# Reading the interface between a minibinder and a bacterial methyltransferase

The target is a bacterial methylated-DNA--protein-cysteine methyltransferase: MIPTLFYTTTSSPLGGITLVASEKGLAGLYLEGQKHWPKDAHLWLRQDDTTRFDPALHALAKYFMGKRLDFDLPLDLVTGTAFQQQVWQALQEIPAGQTWTYGQLAERLGTPAAVRAIGAAVGRNPLSIIIPCHRVIGSSGSLTGYAGGLERKQWLLEHEGVTLPMS

The starting design is an 84-residue minibinder: MSDDELEDFLLEMGRRLAERINATDDPETRRLLQELFVRIKEFYRRLSRAESEEERRREAEEFEEYLRRAGRRIEEEERRARRQ

Predicted structure:
Amino acid sequence: MIPTLFYTTTSSPLGGITLVASEKGLAGLYLEGQKHWPKDAHLWLRQDDTTRFDPALHALAKYFMGKRLDFDLPLDLVTGTAFQQQVWQALQEIPAGQTWTYGQLAERLGTPAAVRAIGAAVGRNPLSIIIPCHRVIGSSGSLTGYAGGLERKQWLLEHEGVTLPMS
Amino acid sequence: MSDDELEDFLLEMGRRLAERINATDDPETRRLLQELFVRIKEFYRRLSRAESEEERRREAEEFEEYLRRAGRRIEEEERRARRQ
């Protein structure tokens, strides 16, 4: 059964943001122009004049002003496989101001041999910023990749107080 | 002004700046707006950490002065960009 999805848009220092929700909770946050935009986005129902998105919009405003750097919002991860959902849930354990390596994430998940599969799941995160895949970096401290682009990843990490080495 | 009213005011300023940042086609105007966004964030942080009323007043006075200069600079750049 595929739930009905609703969406709205808002502005941010990182460009336009599209928020997606089901009746169960927030199902997506997509940065303008990012990779892995859902193919079924044309089916989403626009809702700009309801209270559905108010908690997420308020939390994002606080995030970008630096008041609160972590989120506590109901999420609906129905679009992910069981494996993807486990990865995305583990990402939420990384506190603002910290980073984990992909290897550390694999160890947390108890599947150190699955680092490539974990990396792929991280890249398919449906809730940019709220599920903090930007907090996962390479073992050398390199940013490696981000669906929203490395400039946005750097911005988010610096915004959260992470000092990044060059190269 | 209460702490809640100040927070609402600063969040609304940030929201309106983000709209302007996303809407402008002029790179220099965008840069100036982004600088202002960062400065408002820093003001909010410093004000939240201030330990005395005198310190809060000093931060507010410095911020107001900055806003006037930044506002004038942004208006000048927007006017210049429209003449092109």

The site on the target includes strand residues S11 and G16, loop residues S12, P13, G15 and K67, and helical residues H58, A61, K62, F64, M65 and H159. The binder meets it with two helices, L11, A18, E19 and N22 on the first and F37, I40, K41 and Y44 on the second. All structures and binding effects described here come from computation, not from laboratory measurement.

## 1. G14->Y/A18->V/N22->Q

One would expect this candidate to bind far more weakly than the running best, here the starting design. Binder N22 hydrogen-bonds to both target S11 and the S12 backbone, whereas the longer glutamine keeps only the backbone bond. V18 preserves the alanine's contacts. The new Y14 reaches target P13, A61, F64 and M65, but binder L11 loses M65 and F37 loses F64 and M65, suggesting that the ring displaces existing packing.

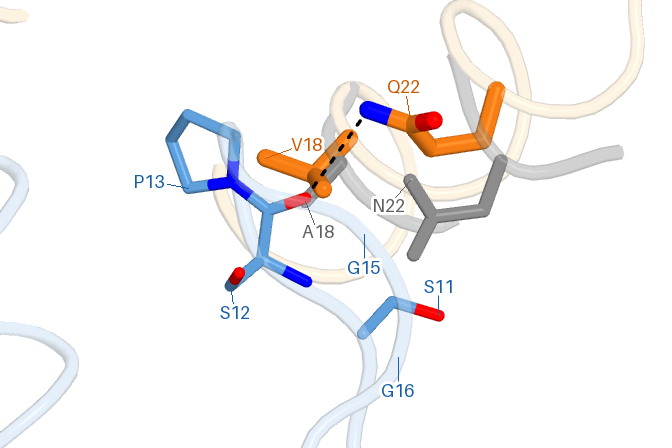
N22->Q and A18->V near target S11, S12, P13 and G15, with old side chains gray, new ones orange and target residues blue. In every panel, a dashed line is a polar contact in that particular model; a bond that most other predictions lack is treated as absent in the text.

## 2. L10->R/R15->A/I40->P

The model says these mutations greatly weaken the interface, and it cannot place the binder reliably. Binder L10 and R15 only graze the target, while I40 rests against target M65. Proline in the middle of the second helix is the natural suspect, since it breaks backbone hydrogen bonding, though its effect is not isolated.

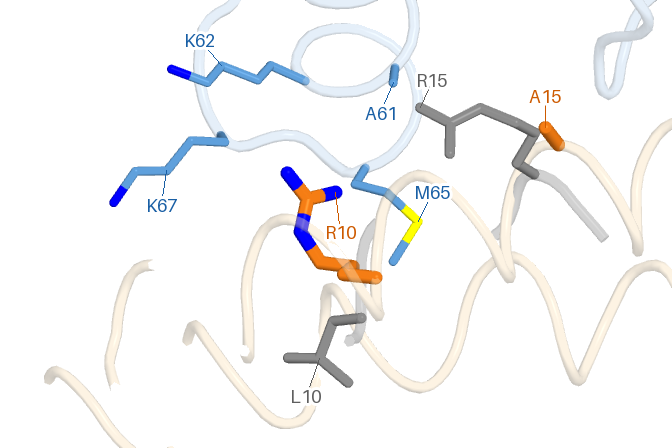
R15->A and L10->R, overlaid on the earlier pose, near target A61, K62, M65 and K67.

## 3. L11->D/E19->A/I40->N

With this trio, predicted binding weakens sharply, and no dependable pose emerges. In the running best, L11 lies against target A61, K62 and M65, I40 also touches M65, and E19 meets S11. Aspartate and asparagine are costly to strip of water, so they probably make poor partners for the greasy methionine.

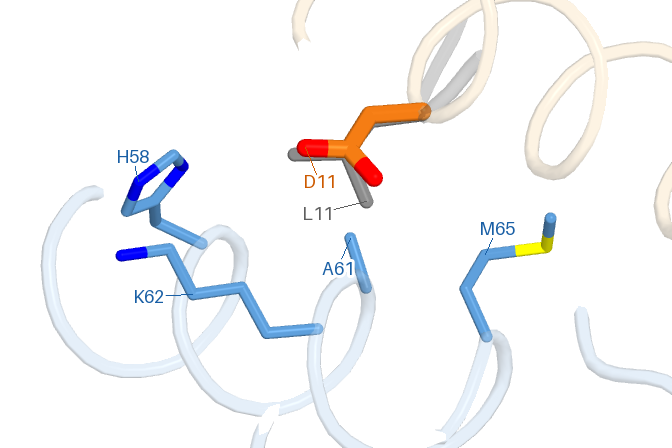
L11->D, overlaid on the earlier pose, near target H58, A61, K62 and M65.

## 4. L11->E/F37->V/K41->G

Swapped into the running best, these changes severely impair modelled binding. Binder E11 keeps only M65 of the leucine's three partners. V37 holds target P13 but trades F64 and M65 for W155, and G41 has no side chain to make the lysine's hydrogen bond to target H159. The binder shifts, and new contacts through its I21 and Q34 apparently cannot compensate.

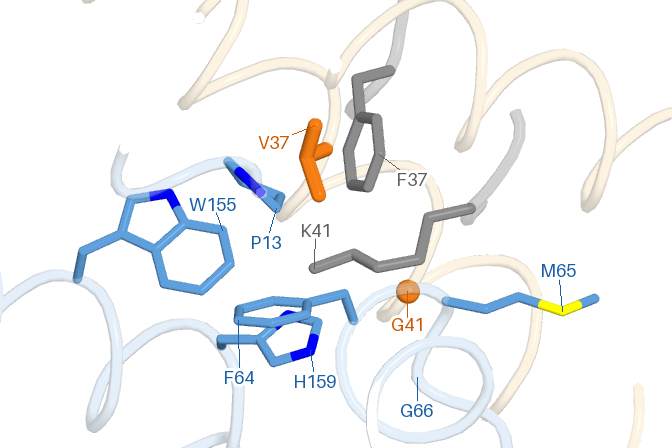
F37->V and K41->G near target P13, F64, M65, W155 and H159.

## 5. D8->E/Y44->M

With this pair, the binder may well bind more avidly, according to the prediction. Binder D8 has no steady partner, but glutamate, one methylene longer, reaches target H58 to pack and hydrogen-bond. The flexible M44 touches target M65 and K67, as the tyrosine does. The added bond is an appealing explanation, although either mutation could contribute. Both are carried forward in the new running best.

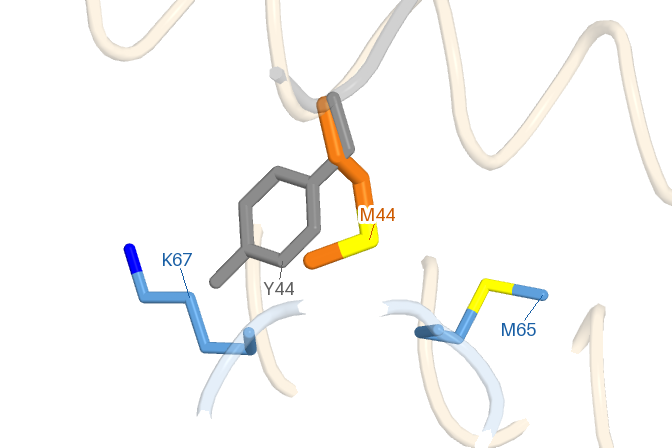
Y44->M beside target M65 and K67.

## 6. A18->Q/F37->I

Compared with the running best, this candidate is expected to bind much more weakly. Binder Q18 adds contact with target P13 and a hydrogen bond to the S12 backbone, but nearby N22 loses its hold on target S11 and G15. Meanwhile I37 only brushes M65, where phenylalanine spans P13, F64 and M65. A new hydrogen bond may be worth little when established contacts are lost.

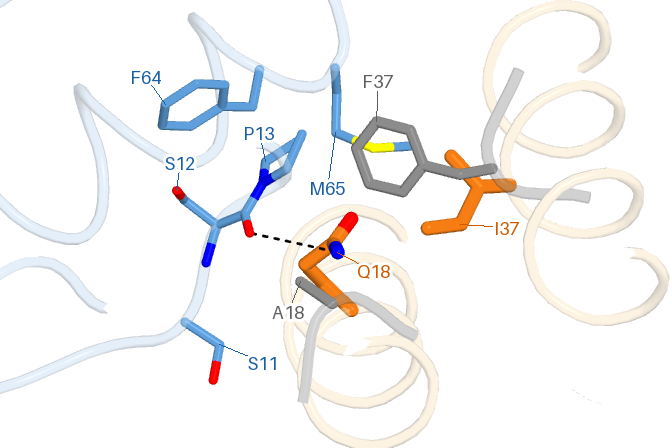
A18->Q and F37->I near target S11, S12, P13, F64 and M65.

## 7. N22->S/K41->L/M44->I

The model predicts a far weaker interface and settles on no trustworthy pose. Serine is probably too short to reproduce the two hydrogen bonds of binder N22, and leucine cannot replace the bond from K41 to target H159. The branched I44 may also fit target M65 differently, but without a pose these remain inferences.

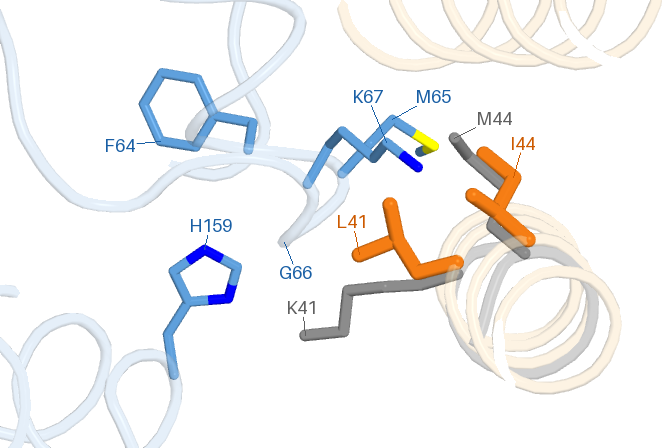
K41->L and M44->I, overlaid on the earlier pose, near target F64, M65, K67 and H159.

## 8. E8->S/N22->T/K41->W

Predicted binding falls steeply with these mutations, and the binder's placement becomes uncertain. They alter the binder's hydrogen-bonding partners for target H58, S11 and H159 all at once. Serine and threonine are polar but may lack the reach, while tryptophan puts a rigid double ring in place of a slender, flexible chain.

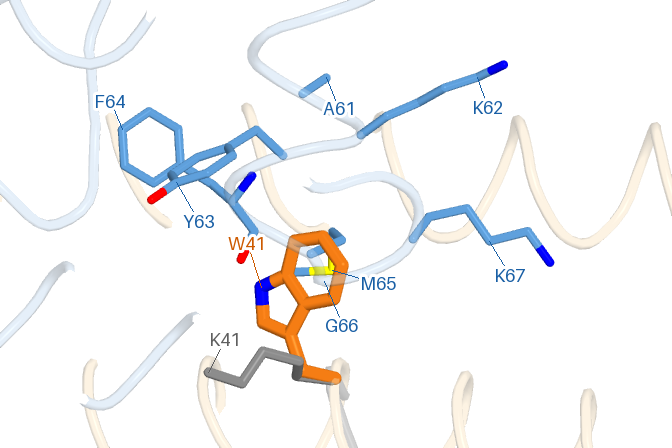
K41->W, overlaid on the earlier pose, near target Y63, F64, M65 and K67.

## 9. Q34->M/I40->L/S48->Q

Introduced into the running best, these changes boost computed binding. Binder Q34 has no lasting contact, whereas M34 settles against target P13, whose nonpolar ring suits a methionine. L40 maintains the isoleucine's contact with M65, and Q48 just reaches target K67, which serine does not. Extra hydrophobic packing plausibly helps, though no mutation is tested alone. All three join the running best.

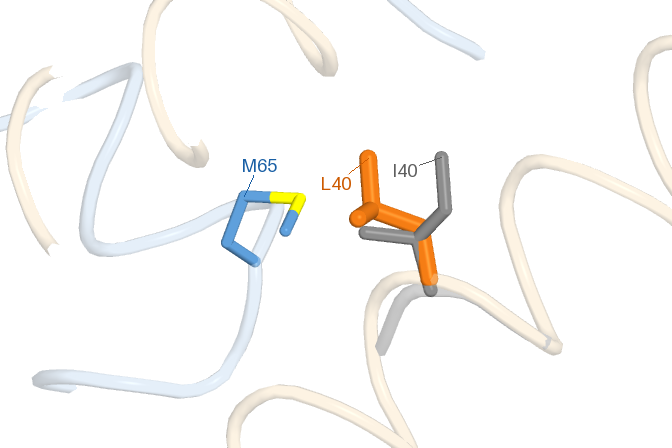
I40->L beside target M65.

## 10. A18->S/Q48->W

This candidate is predicted to bind about as well as the running best. Binder S18, nearly as small as alanine, keeps the same contacts with target S11 and S12. W48 lies against target G66 and K67, more fully than the glutamine, yet the pair brings no clear gain. Neither mutation is kept.

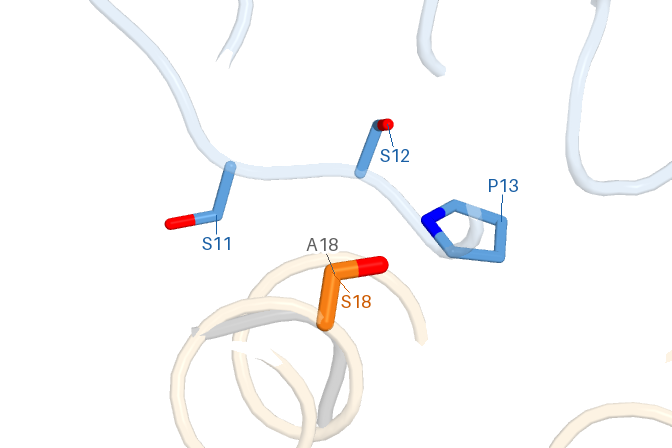
A18->S beside target S11, S12 and P13.

## 11. E8->A/A18->I/N22->H

One would expect far weaker binding from this candidate, which the model cannot position with confidence. Alanine removes the binder's hydrogen bond to target H58. Isoleucine and histidine both add bulk opposite target S11 and S12, where they may crowd the close approach that A18 and N22 allow.

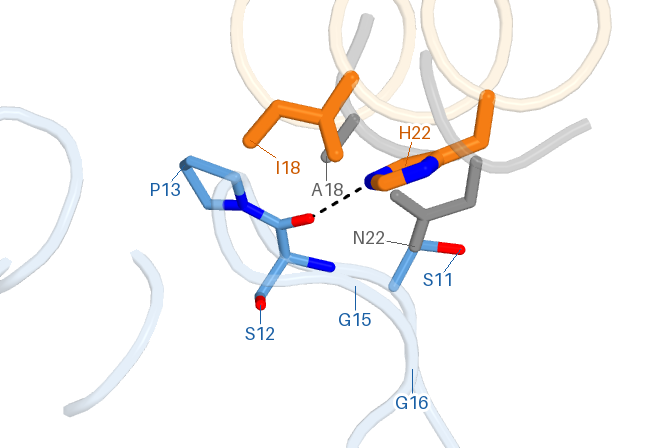
N22->H and A18->I near target S11, S12, P13 and G15.

## 12. L10->M/F37->L

The model says this pair weakens the interface. Binder residue 10 only skims target M65 as either leucine or methionine. L37 retains P13 but loses F64 and M65, making it the likelier cause. Hydrophobicity alone seems insufficient here, where a flat ring can span all three target residues. The running best stands.

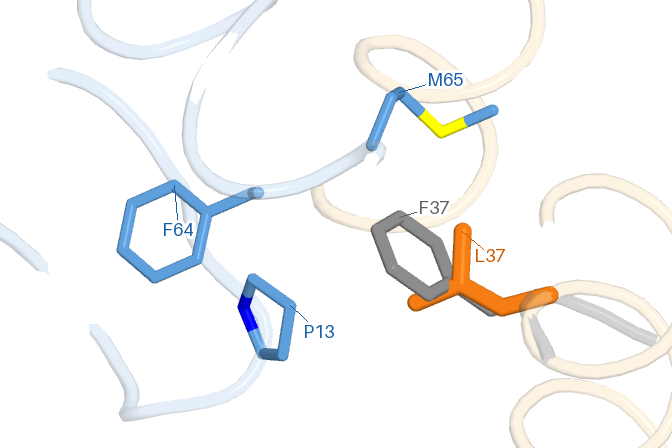
F37->L near target P13, F64 and M65.

## 13. E8->L/K41->H

With these two mutations, modelled binding drops heavily and no convincing pose remains. Leucine cannot hydrogen-bond to target H58 as binder E8 does. Histidine can form hydrogen bonds, but may be too short and stiff to lie along target M65 and reach H159 like K41.

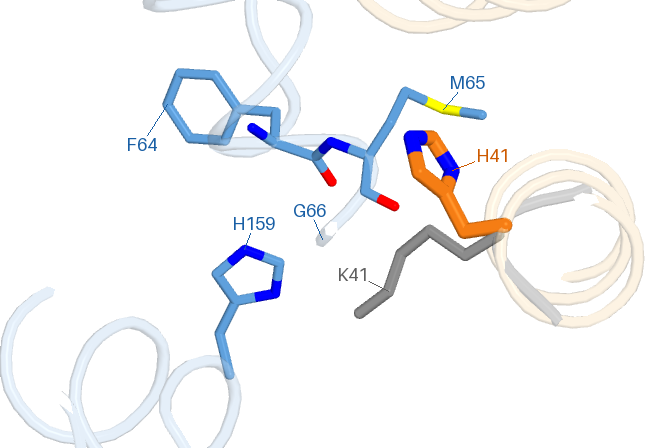
K41->H, overlaid on the earlier pose, near target F64, M65 and H159.

## 14. G14->E/F37->Y

Applied to the running best, these changes badly impair predicted binding. The binder adopts a different pose, with E14 and Y37 both hydrogen-bonding to target S11. G14 formerly grazes M65, and F37 covers P13, F64 and M65, but Y37 lies against S12 and P13. An added charge and hydroxyl may be unwelcome on the original nonpolar surface.

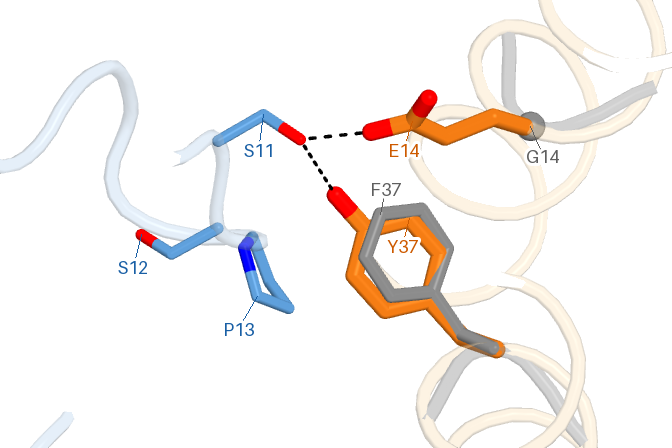
F37->Y and G14->E near target S11, S12 and P13, with the old binder overlaid on the new pose.

## 15. E7->D/L11->F/N22->D

With this set, the prediction is much less avid binding, and the pose is unresolved. In the running best, binder E7 forms a salt bridge with target K67, which the shorter aspartate might not reach. Phenylalanine may overfill the space L11 occupies against target A61, K62 and M65. D22 keeps asparagine's shape but loses its side-chain hydrogen-bond donor.

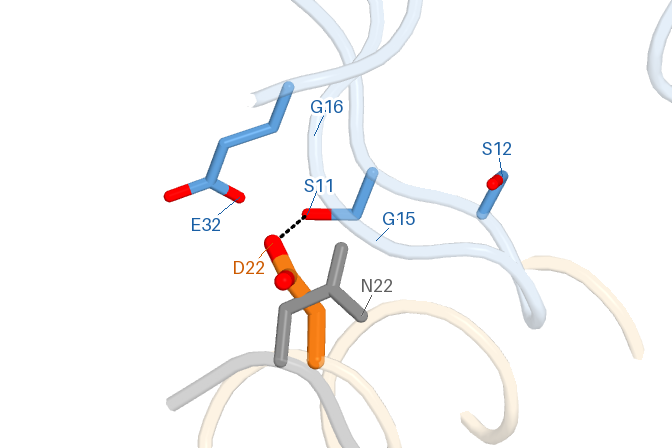
N22->D near target S11, S12, G15 and E32.

## What this target wants from a binder

The best design is candidate 9, which carries D8->E/Q34->M/I40->L/Y44->M/S48->Q: MSDDELEEFLLEMGRRLAERINATDDPETRRLLMELFVRLKEFMRRLQRAESEEERRREAEEFEEYLRRAGRRIEEEERRARRQ

It is predicted to bind far better than the starting design, with a confidently modelled interface.

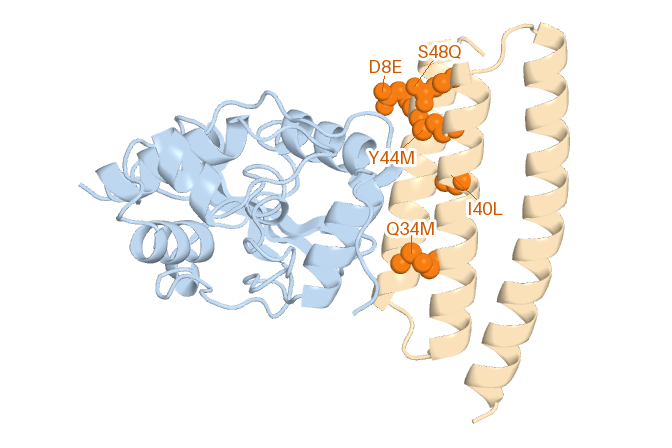
The final complex, with the target pale blue, the binder pale orange and side chains that differ from the start as orange spheres.

The predictions favor a hydrophobic cluster around target M65, built from binder L11, F37, L40 and M44 together with the aliphatic stem of K41. Phenylalanine suits position 37, since none of its replacements keeps the packing across target P13, F64 and M65. Binder M34 adds further cover over P13.

Around that cluster, they favor polar side chains of the right reach: binder N22 for target S11 and the S12 backbone, K41 for H159, E8 for H58 and E7 for K67. Binder R15 and E19 add packing against target A61 and S11. Position 18 appears to prefer a small residue such as alanine or serine, and position 14 is best left as glycine among the options tried.

The predictions argue against proline within a helix, short polar or acidic residues at binder positions 11 and 40, replacing N22 or K41, and new contacts that cost existing ones. Because every candidate combines mutations, these preferences remain inferences about the individual positions.